# Designing a helical minibinder for an Odoribacteraceae sigma-70 factor

How does a small protein cover a surface where oily and aromatic side chains lie beside charged ones? It has to shield the hydrocarbon from water while leaving each charge either solvated or paired. That is the problem posed by this largely helical site on the DNA-directed RNA polymerase sigma-70 factor from Odoribacteraceae. Every structure and binding verdict here comes from computation, with no experiment behind it.

The target sequence: MHTNEQFIKALNRKKEEAFQTLFKDYYASLVMYAMHYVRQEVAEDIVQDLMTLLWEKDTYFDSISAFHSFIYLFIRNRSINHLKHQKAELNYINYQQGESISDESEVFQVMEEEIYRIFFNVIDQLPERCKEIFKLHLAGKKENEIASQLGISLSTVKSQKQKAFQRLKERLNPLFFFLLFM

The starting binder, 65 residues long: SPTREEKIVGLKAILKKLRRRLRELRERLKTAGGKEAENLKYQINVLKRIIYVLEILLADAKAEQ

Predicted structure:
């Protein structure tokens, strides 16, 4: 396991272990982020372009925050360029969100859509009972109604809901490194 | 890693933006009907839960020593 400082140092030196970390720890989440703007095939192409750029070009990052700023901006910019050239059945709302970013405002608007994507991805990956409980919660049902509907105890509903919120906290927490170091 | 104050500032900024989005959805709901109104109600409920999670993260950050 790398500390952030060890990772950035290795990345700046183009060490193979940094690129193993990129593919292991970042690739899937960056594809999920790019899919806010574009379909999966395009998202994978954009993330692969980013990986190639990091390997081949003289990039240098002072910090993990600088690195995160660079990679999310790269993906956003490539995604917006793709949307300008691809007009069929685009999600117009996602495109609008990409146009209004100043330094801090751009980070927040990009992260707003990423928050939604993480939220639904976490819910979809929850264990089946936990997912069922949380979807009823999103539909507006109270805990006792959920317990009655599913034939389970109130304490089970509470504990499963807390597991879902804990997963959401864990997955949403990394976004604050991006925000806080911009 | 971010300081306690940096976390608080970032969370407050994101929450301010999301609360504005929530107000906008509620205004649209006032004139919506049918399937549009149902979609807006669901979007509002999802956004309320996202705000809830971020408010918990903000409270946790404020409680750090």
């Amino acid at each position: 396991m790398h500390t952030n400082e060890q990772f950035i140092k290795a990345l700046n030196r183009k060490k193979e272990e940094a690129f193993q970390t990129l593919f292991k720890d970042y690739y899937a989440s960056l594809v999920m982020y790019a899919m806010h703007y574009v379909r999966q095939e395009v998202a994978e192409d954009i993330v692969q372009d980013l990986m190639t750029l990091l390997w081949e070009k003289d990039t240098y990052f002072d910090s993990i925050s600088a690195f995160h700023s660079f990679i999310y901006l790269f993906i956003r910019n490539r995604s917006i360029n793709h949307l300008k050239h691809q007009k069929a059945e685009l999600n117009y709302i996602n495109y609008q969100q990409g146009e209004s970013i100043s330094d801090e405002s751009e980070v927040f608007q990009v992260m707003e859509e990423e928050i939604y994507r993480i939220f639904f991805n976490v819910i979809d990956q929850l264990p089946e009972r936990c997912k069922e409980i949380f979807k009823l919660h999103l539909a507006g049902k109270k805990e006792n109604e959920i317990a009655s509907q599913l034939g389970i105890s109130l304490s089970t509903v509470k504990s499963q809901k807390q597991k879902a919120f804990q997963r959401l906290k864990e997955r949403l927490n990394p976004l604050f490194f991006f925000l806080l170091f911009m | 890693s971010p300081t306690r104050e940096e976390k608080i500032v970032g969370l407050k900024a994101i929450l301010k933006k999301l609360r504005r989005r929530l107000r906008e959805l509620r205004e649209r709901l006032k004139t919506a009907g049918g399937k549009e109104a149902e979609n807006l109600k669901y979007q509002i409920n999802v956004l309320k839960r996202i705000i809830y999670v971020l408010e918990i993260l903000l409270a946790d950050a404020k409680a750090e020593q």

In the starting model, the binder's first helix lies against target Phe108, Met111, Glu112 and Ile115. Its second helix covers target Tyr116, Phe119, Phe120 and Leu138, and continues over Phe165, Leu168, Lys169 and Leu172. Each round makes one or more replacements in the best binder so far, the incumbent, and compares the variant with it.

1. Binder Gly10, in the first helix, only grazes target Leu179. Would G10I hurt the binder's grip on the target? Prediction: yes, it would weaken binding greatly. The variant cannot be placed on the target with confidence, so any explanation is an inference. Glycine has no side chain, and a branched isoleucine may demand room that this spot lacks.

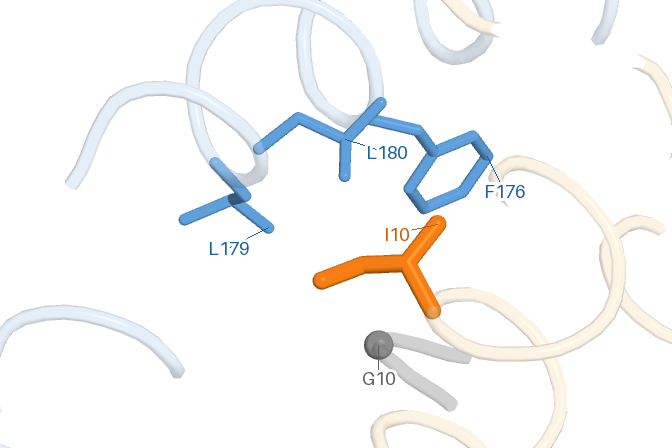
G10I near target Phe176, Leu179 and Leu180, with the old side chain in gray, the new one in orange and target residues in blue. Each close-up shows one of several predicted models, with close polar atoms joined by dashes; the text counts only contacts that most of the models share.

2. Binder Arg21, also in the first helix, forms a salt bridge with target Glu112. Would R21Q be preferred over the incumbent for engaging the target? Prediction: no, the incumbent binds better. No dependable model of the new interface emerges. Glutamine can donate hydrogen bonds but is shorter and neutral, so the likely cost is the lost charge pairing.

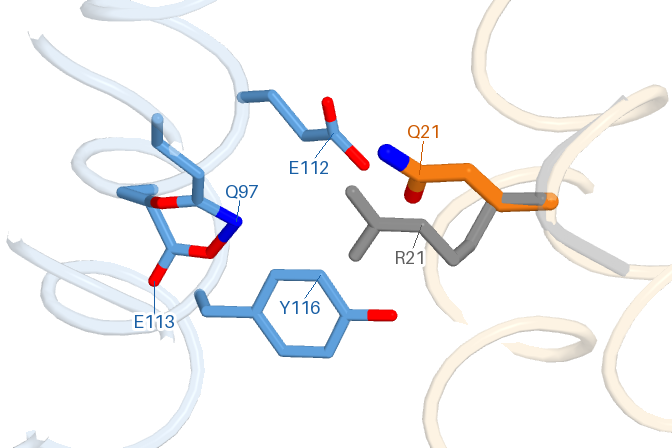
R21Q with target Gln97, Glu112, Glu113 and Tyr116.

3. Binder Pro2 sits at the start of the first helix and has no lasting contact with the target. How does P2Y look for binding? Prediction: poor; binding deteriorates. The variant's placement is uncertain, and the contacts do not explain the loss. Proline often suits the first turn of a helix, so the effect may be on the binder's own structure.

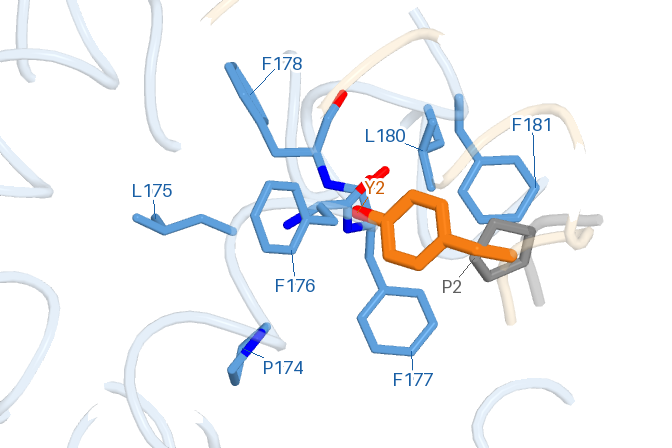
P2Y with target Pro174, Phe176, Phe177 and Phe181.

4. Binder Glu6 and Lys7, early in the first helix, make no consistent contact with the target. Does E6D+K7H enhance binding? Prediction: yes, it enhances binding, and the variant becomes the incumbent. His7 rests against target Phe176, while Asp6 brushes target Leu180. Binder Ile14 and Leu54 also pick up Phe176, and Ile14 reaches target Glu112. A histidine ring plausibly suits this aromatic patch better than a charged lysine does, but the replacements arrive together and neither can take the credit alone.

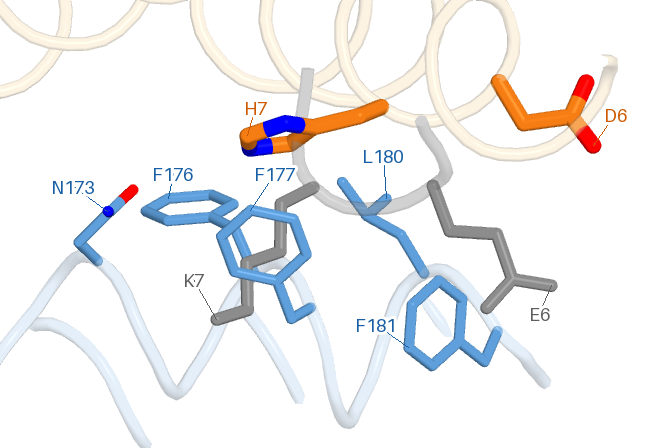
E6D+K7H with target Asn173, Phe176, Phe177 and Leu180.

5. Binder Ile14, in the first helix, now nestles among target Phe108, Met111, Glu112, Ile115 and Phe176. Does I14L do anything to binding at all? Prediction: yes, it weakens it sharply. No convincing bound arrangement remains. Leucine has the same atoms as isoleucine but branches one carbon farther out, which suggests that this pocket selects for shape as well as hydrophobicity.

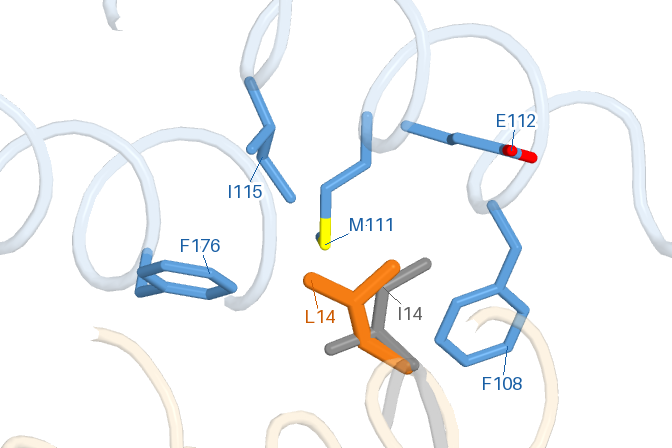
I14L among target Phe108, Met111, Glu112, Ile115 and Phe176.

6. Binder Val46, in the second helix, touches target Tyr116, Phe119, Phe120 and Leu138. Do you expect V46I to leave the target bound more firmly than the incumbent does? Prediction: no, far less firmly. The new contacts cannot be read reliably. Isoleucine adds just one carbon, so valine probably already fills the space among these rings.

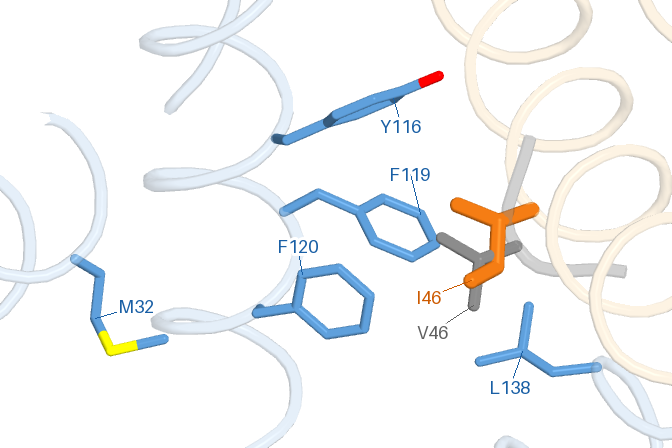
V46I among target Met32, Tyr116, Phe119, Phe120 and Leu138.

7. Binder Ile14 occupies its pocket by target Met111 and Ile115, while binder Asn45, in the second helix, hydrogen-bonds to the backbone of target Leu138. Would I14S+N45Y hurt the binder's grip? Prediction: yes, it would weaken binding severely. The modelled complex loses its definition. Serine may leave a hydrophobic pocket unfilled, and tyrosine is unlikely to reproduce asparagine's short-range hydrogen bond; either or both could be responsible.

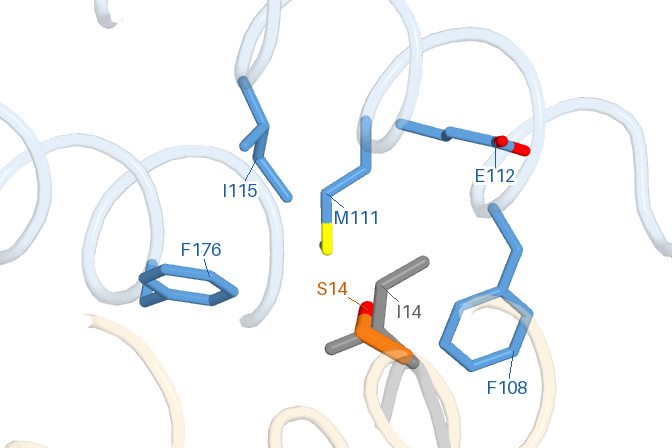
I14S with target Phe108, Met111, Ile115 and Phe176.

8. In the first helix, binder Lys17 lightly touches target Glu112. Binder Arg21 pairs with that glutamate and also leans on and hydrogen-bonds to target His36. Would K17Y+R21H be preferred over the incumbent? Prediction: no, the incumbent binds far better. The variant finds no trustworthy position. Removing both positive charges beside Glu112 is a plausible cause, since histidine is mostly neutral, although the two effects cannot be separated.

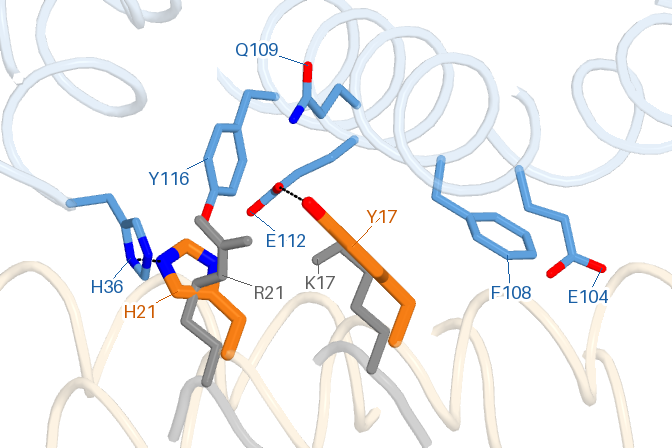
K17Y+R21H with target His36, Phe108, Glu112 and Tyr116.

9. Binder Ile50, in the second helix, sits against target Ile115, Tyr116 and Phe119. How does I50F look for binding? Prediction: very poor; binding deteriorates greatly. There is no reliable geometry to inspect. Aromatic neighbours can welcome another ring, but only if there is room, and a rigid phenyl group here probably holds the helices apart.

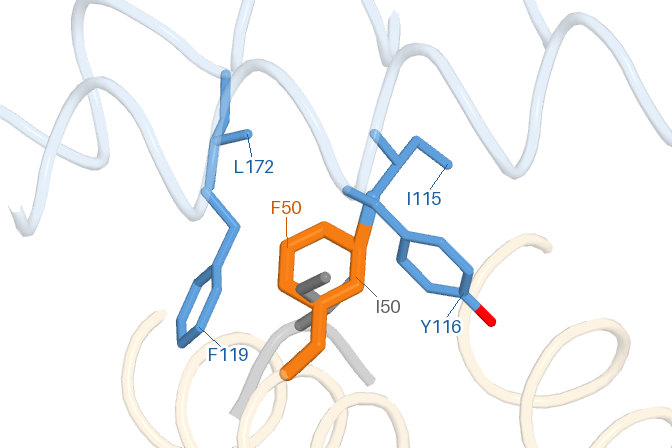
I50F with target Ile115, Tyr116, Phe119 and Leu172.

10. Binder Glu24, in the first helix, has no regular partner on the target. Does E24L enhance binding? Prediction: no, binding is essentially unaltered, and the incumbent keeps Glu24. Leu24 reaches target Tyr95, but binder Arg21 loses its packing and hydrogen bond with target His36, and binder Arg28 loses its hydrogen bond to that residue's backbone. The gain and the losses may roughly cancel.

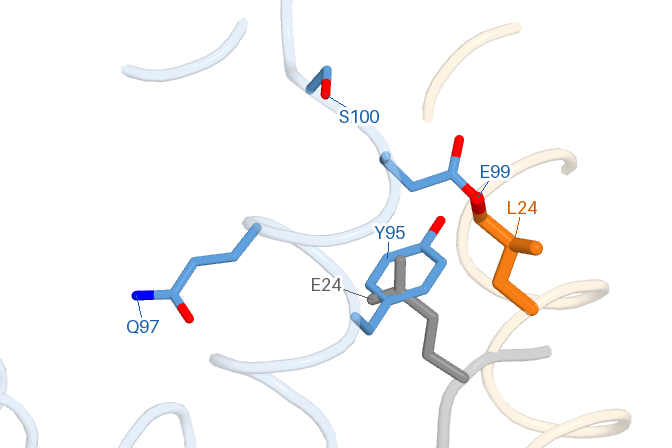
E24L with target Tyr95, Gln97, Glu99 and Ser100.

11. Binder Arg20, in the first helix, makes no persistent target contact, whereas binder Ile50 meets target Ile115, Tyr116 and Phe119. Does R20Q+I50V do anything to binding at all? Prediction: yes, it weakens it greatly. The bound arrangement becomes doubtful. Valine may leave a gap, which together with I50F would suggest a narrow size preference, but a contribution from R20Q cannot be excluded.

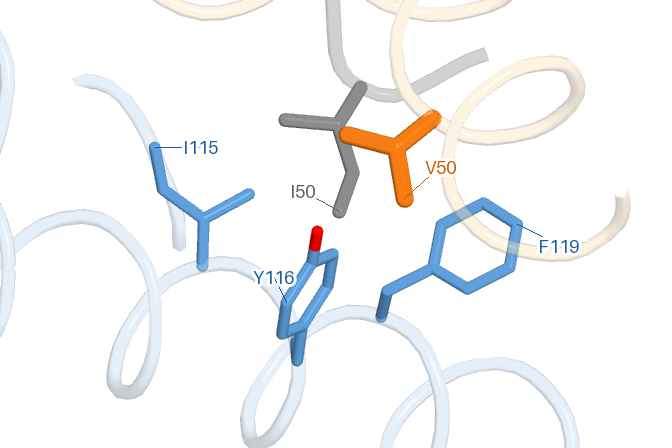
I50V with target Ile115, Tyr116 and Phe119.

12. Binder Ile14 lies in the pocket that includes target Met111 and Glu112, and binder Val53, in the second helix, fits among target Phe165, Leu168, Lys169 and Leu172. Would you say I14D+V53W leaves the target bound more firmly? Prediction: no, much less firmly. No credible complex results. Aspartate would bring negative charge into an oily pocket beside a glutamate, and tryptophan could overfill valine's place. Either might be enough.

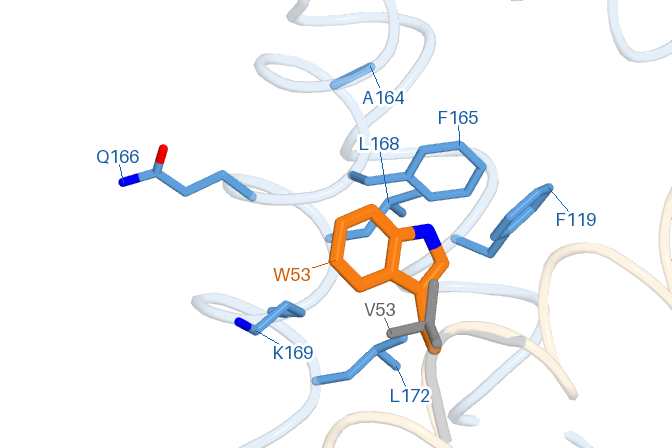
V53W with target Phe165, Leu168, Lys169 and Leu172.

13. Binder Leu57, late in the second helix, lies along target Lys169, Leu172 and Asn173. Would L57Y hurt the binder's grip? Prediction: yes, it would weaken binding a great deal. Where the variant sits is unclear. Tyrosine's long, flat, hydroxyl-tipped side chain presumably fits this surface less well than a compact aliphatic one.

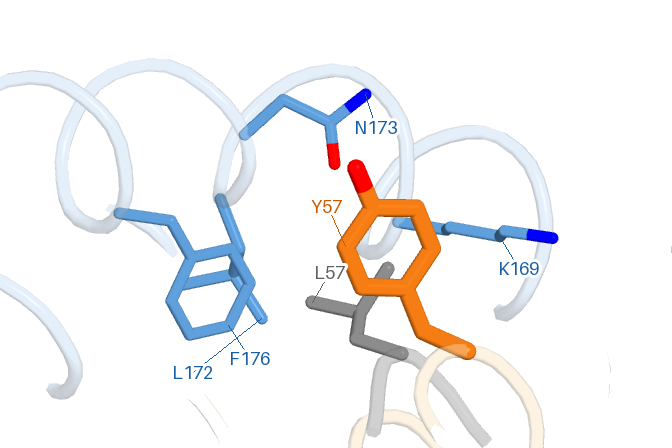
L57Y with target Lys169, Leu172, Asn173 and Phe176.

14. Binder Leu18, in the first helix, presses against target Glu112. Would L18K be preferred over the incumbent for engaging the target? Prediction: no, the incumbent binds much better. No well-defined complex appears in which to look for a new salt bridge. Leucine may be partly buried here, and stripping water from a lysine could cost more than a nearby opposite charge repays.

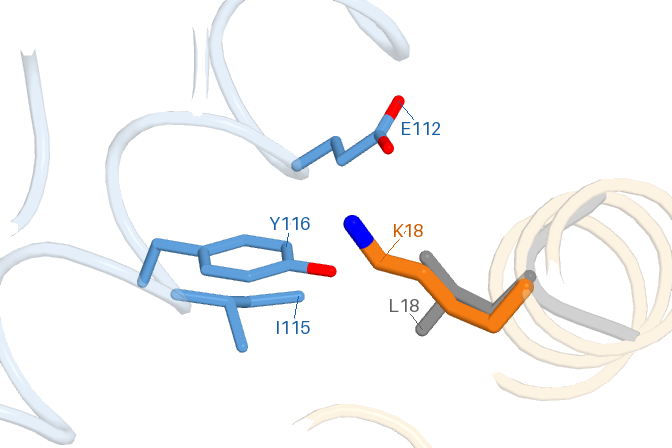
L18K with target Glu112, Ile115 and Tyr116.

15. Binder Arg49, in the second helix, contacts target Phe119, His137, Leu138 and Phe165, and hydrogen-bonds to His137. How does R49S look for binding? Prediction: very promising; binding improves greatly, and this variant is the new incumbent. Ser49 still touches both phenylalanines and hydrogen-bonds to His137, while binder Asn45 now settles against target Leu138. Serine probably supplies the polar contact without forcing a bulky, charged group into a largely hydrophobic recess.

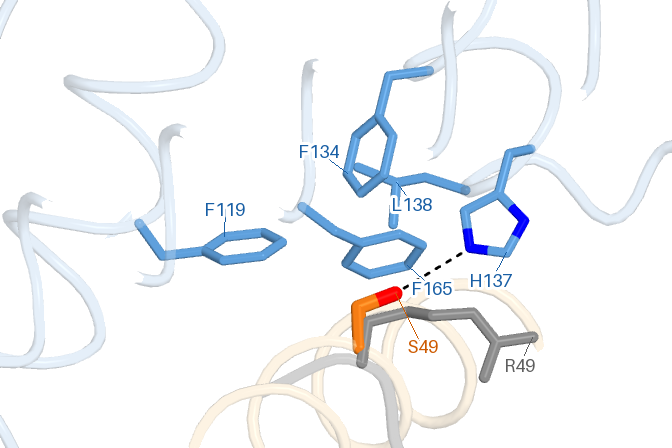
R49S with target Phe119, Phe134, His137, Leu138 and Phe165.

16. Binder Leu11, in the first helix, rests on target Phe176. Does L11Q enhance binding? Prediction: no, binding is about the same, so Leu11 stays. Gln11 keeps the contact with Phe176, and binder His7 gains one with target Leu180. This position may be exposed enough for glutamine to lay its carbons on the ring while its amide remains in water.

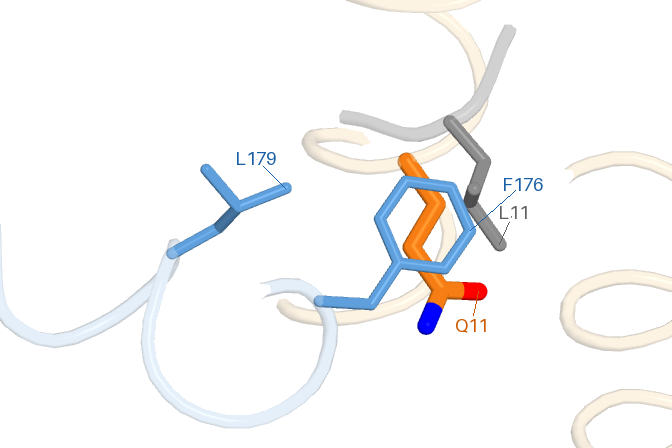
L11Q with target Phe176 and Leu179.

17. Binder Lys17, in the first helix, now lies against target Phe108. Does K17H do anything to binding at all? Prediction: yes, it strengthens it, and the replacement joins the incumbent. His17 touches target Phe108 and Glu112 and hydrogen-bonds to the glutamate, against which binder Arg21 now also packs. A compact polar ring seems able to serve both neighbours. Lysine is thus dispensable here, so the predicted loss in round 8 may owe more to tyrosine's bulk or to replacing Arg21.

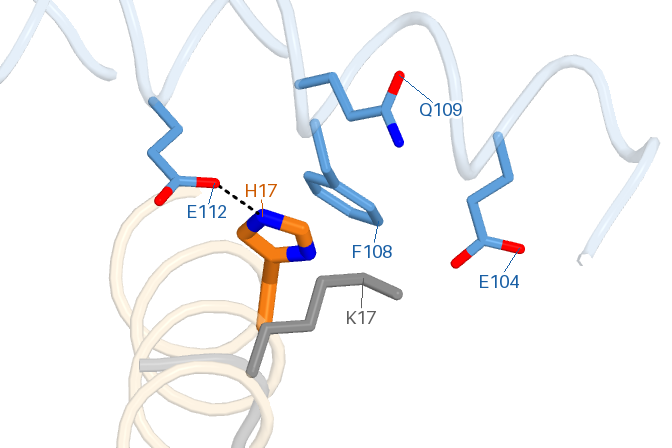
K17H with target Glu104, Phe108, Gln109 and Glu112.

18. Binder Leu57 still meets target Lys169, Leu172 and Asn173. Do you think L57I leaves the target bound more firmly than the incumbent does? Prediction: no, about as firmly, and Leu57 is retained. Ile57 touches the same target residues. Set beside L57Y, this suggests that the position tolerates different branching so long as the side chain stays aliphatic and similar in size.

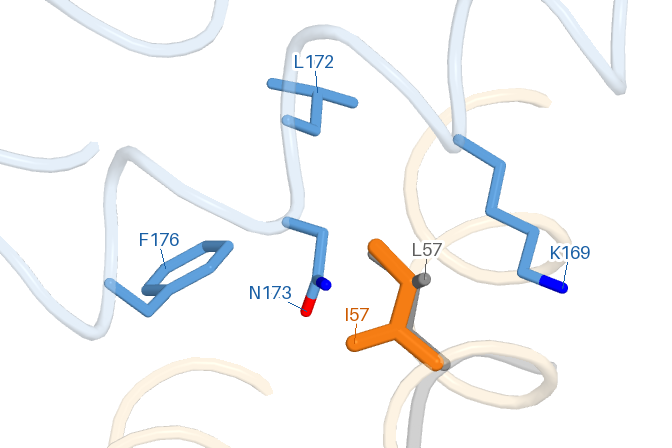
L57I with target Lys169, Leu172, Asn173 and Phe176.

The best design overall is the incumbent from round 17, which carries E6D+K7H+K17H+R49S. It is predicted to bind far better than the start, and its interface is modelled with confidence.

Its sequence: SPTREDHIVGLKAILKHLRRRLRELRERLKTAGGKEAENLKYQINVLKSIIYVLEILLADAKAEQ

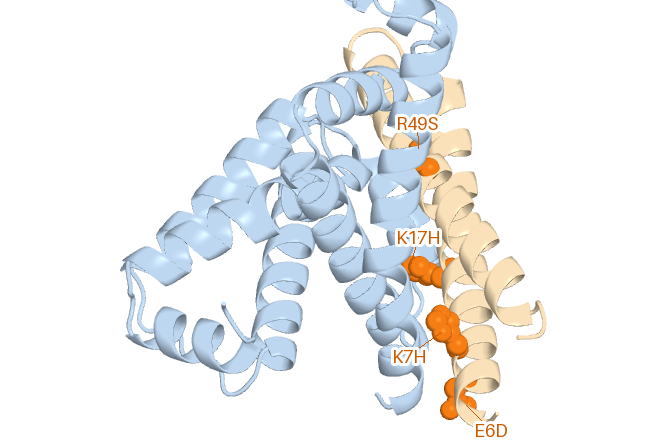
The whole final complex, with the target in pale blue, the binder in pale orange and the side chains that differ from the start as orange spheres.

What, then, does this target want from a binder? The predictions favor a core of closely fitted aliphatic side chains: binder Ile14 against target Met111, Ile115 and Phe176; binder Val46 against target Met32, Phe119, Phe120 and Leu138; and binder Ile50 against target Ile115, Tyr116 and Phe119. Binder Val53 and Leu57 extend this surface over target Lys169 and Leu172. There is more freedom toward the edge, where binder position 57 accepts isoleucine and position 11 accepts glutamine.

Around that core, the predictions favor polar groups sized to their surroundings. Target Glu112 is met by the binder's charged Arg21, hydrogen-bonding His17 and nonpolar Leu18. Target His137 is better served by a small serine at binder position 49 than by arginine, and binder Asn45 bonds to the neighbouring target backbone. Binder Asp6 and His7 are favored as a pair, with His7 finally lying on target Phe177 and hydrogen-bonding to target Asn173.

The predictions argue against added bulk at binder positions 10, 46 and 50, tyrosine at 57, lysine at 18, and giving up Arg21 or Pro2. They also counsel caution with conservative replacements in the core, where moving a branch at position 14 or adding a carbon at position 46 is expected to weaken binding greatly.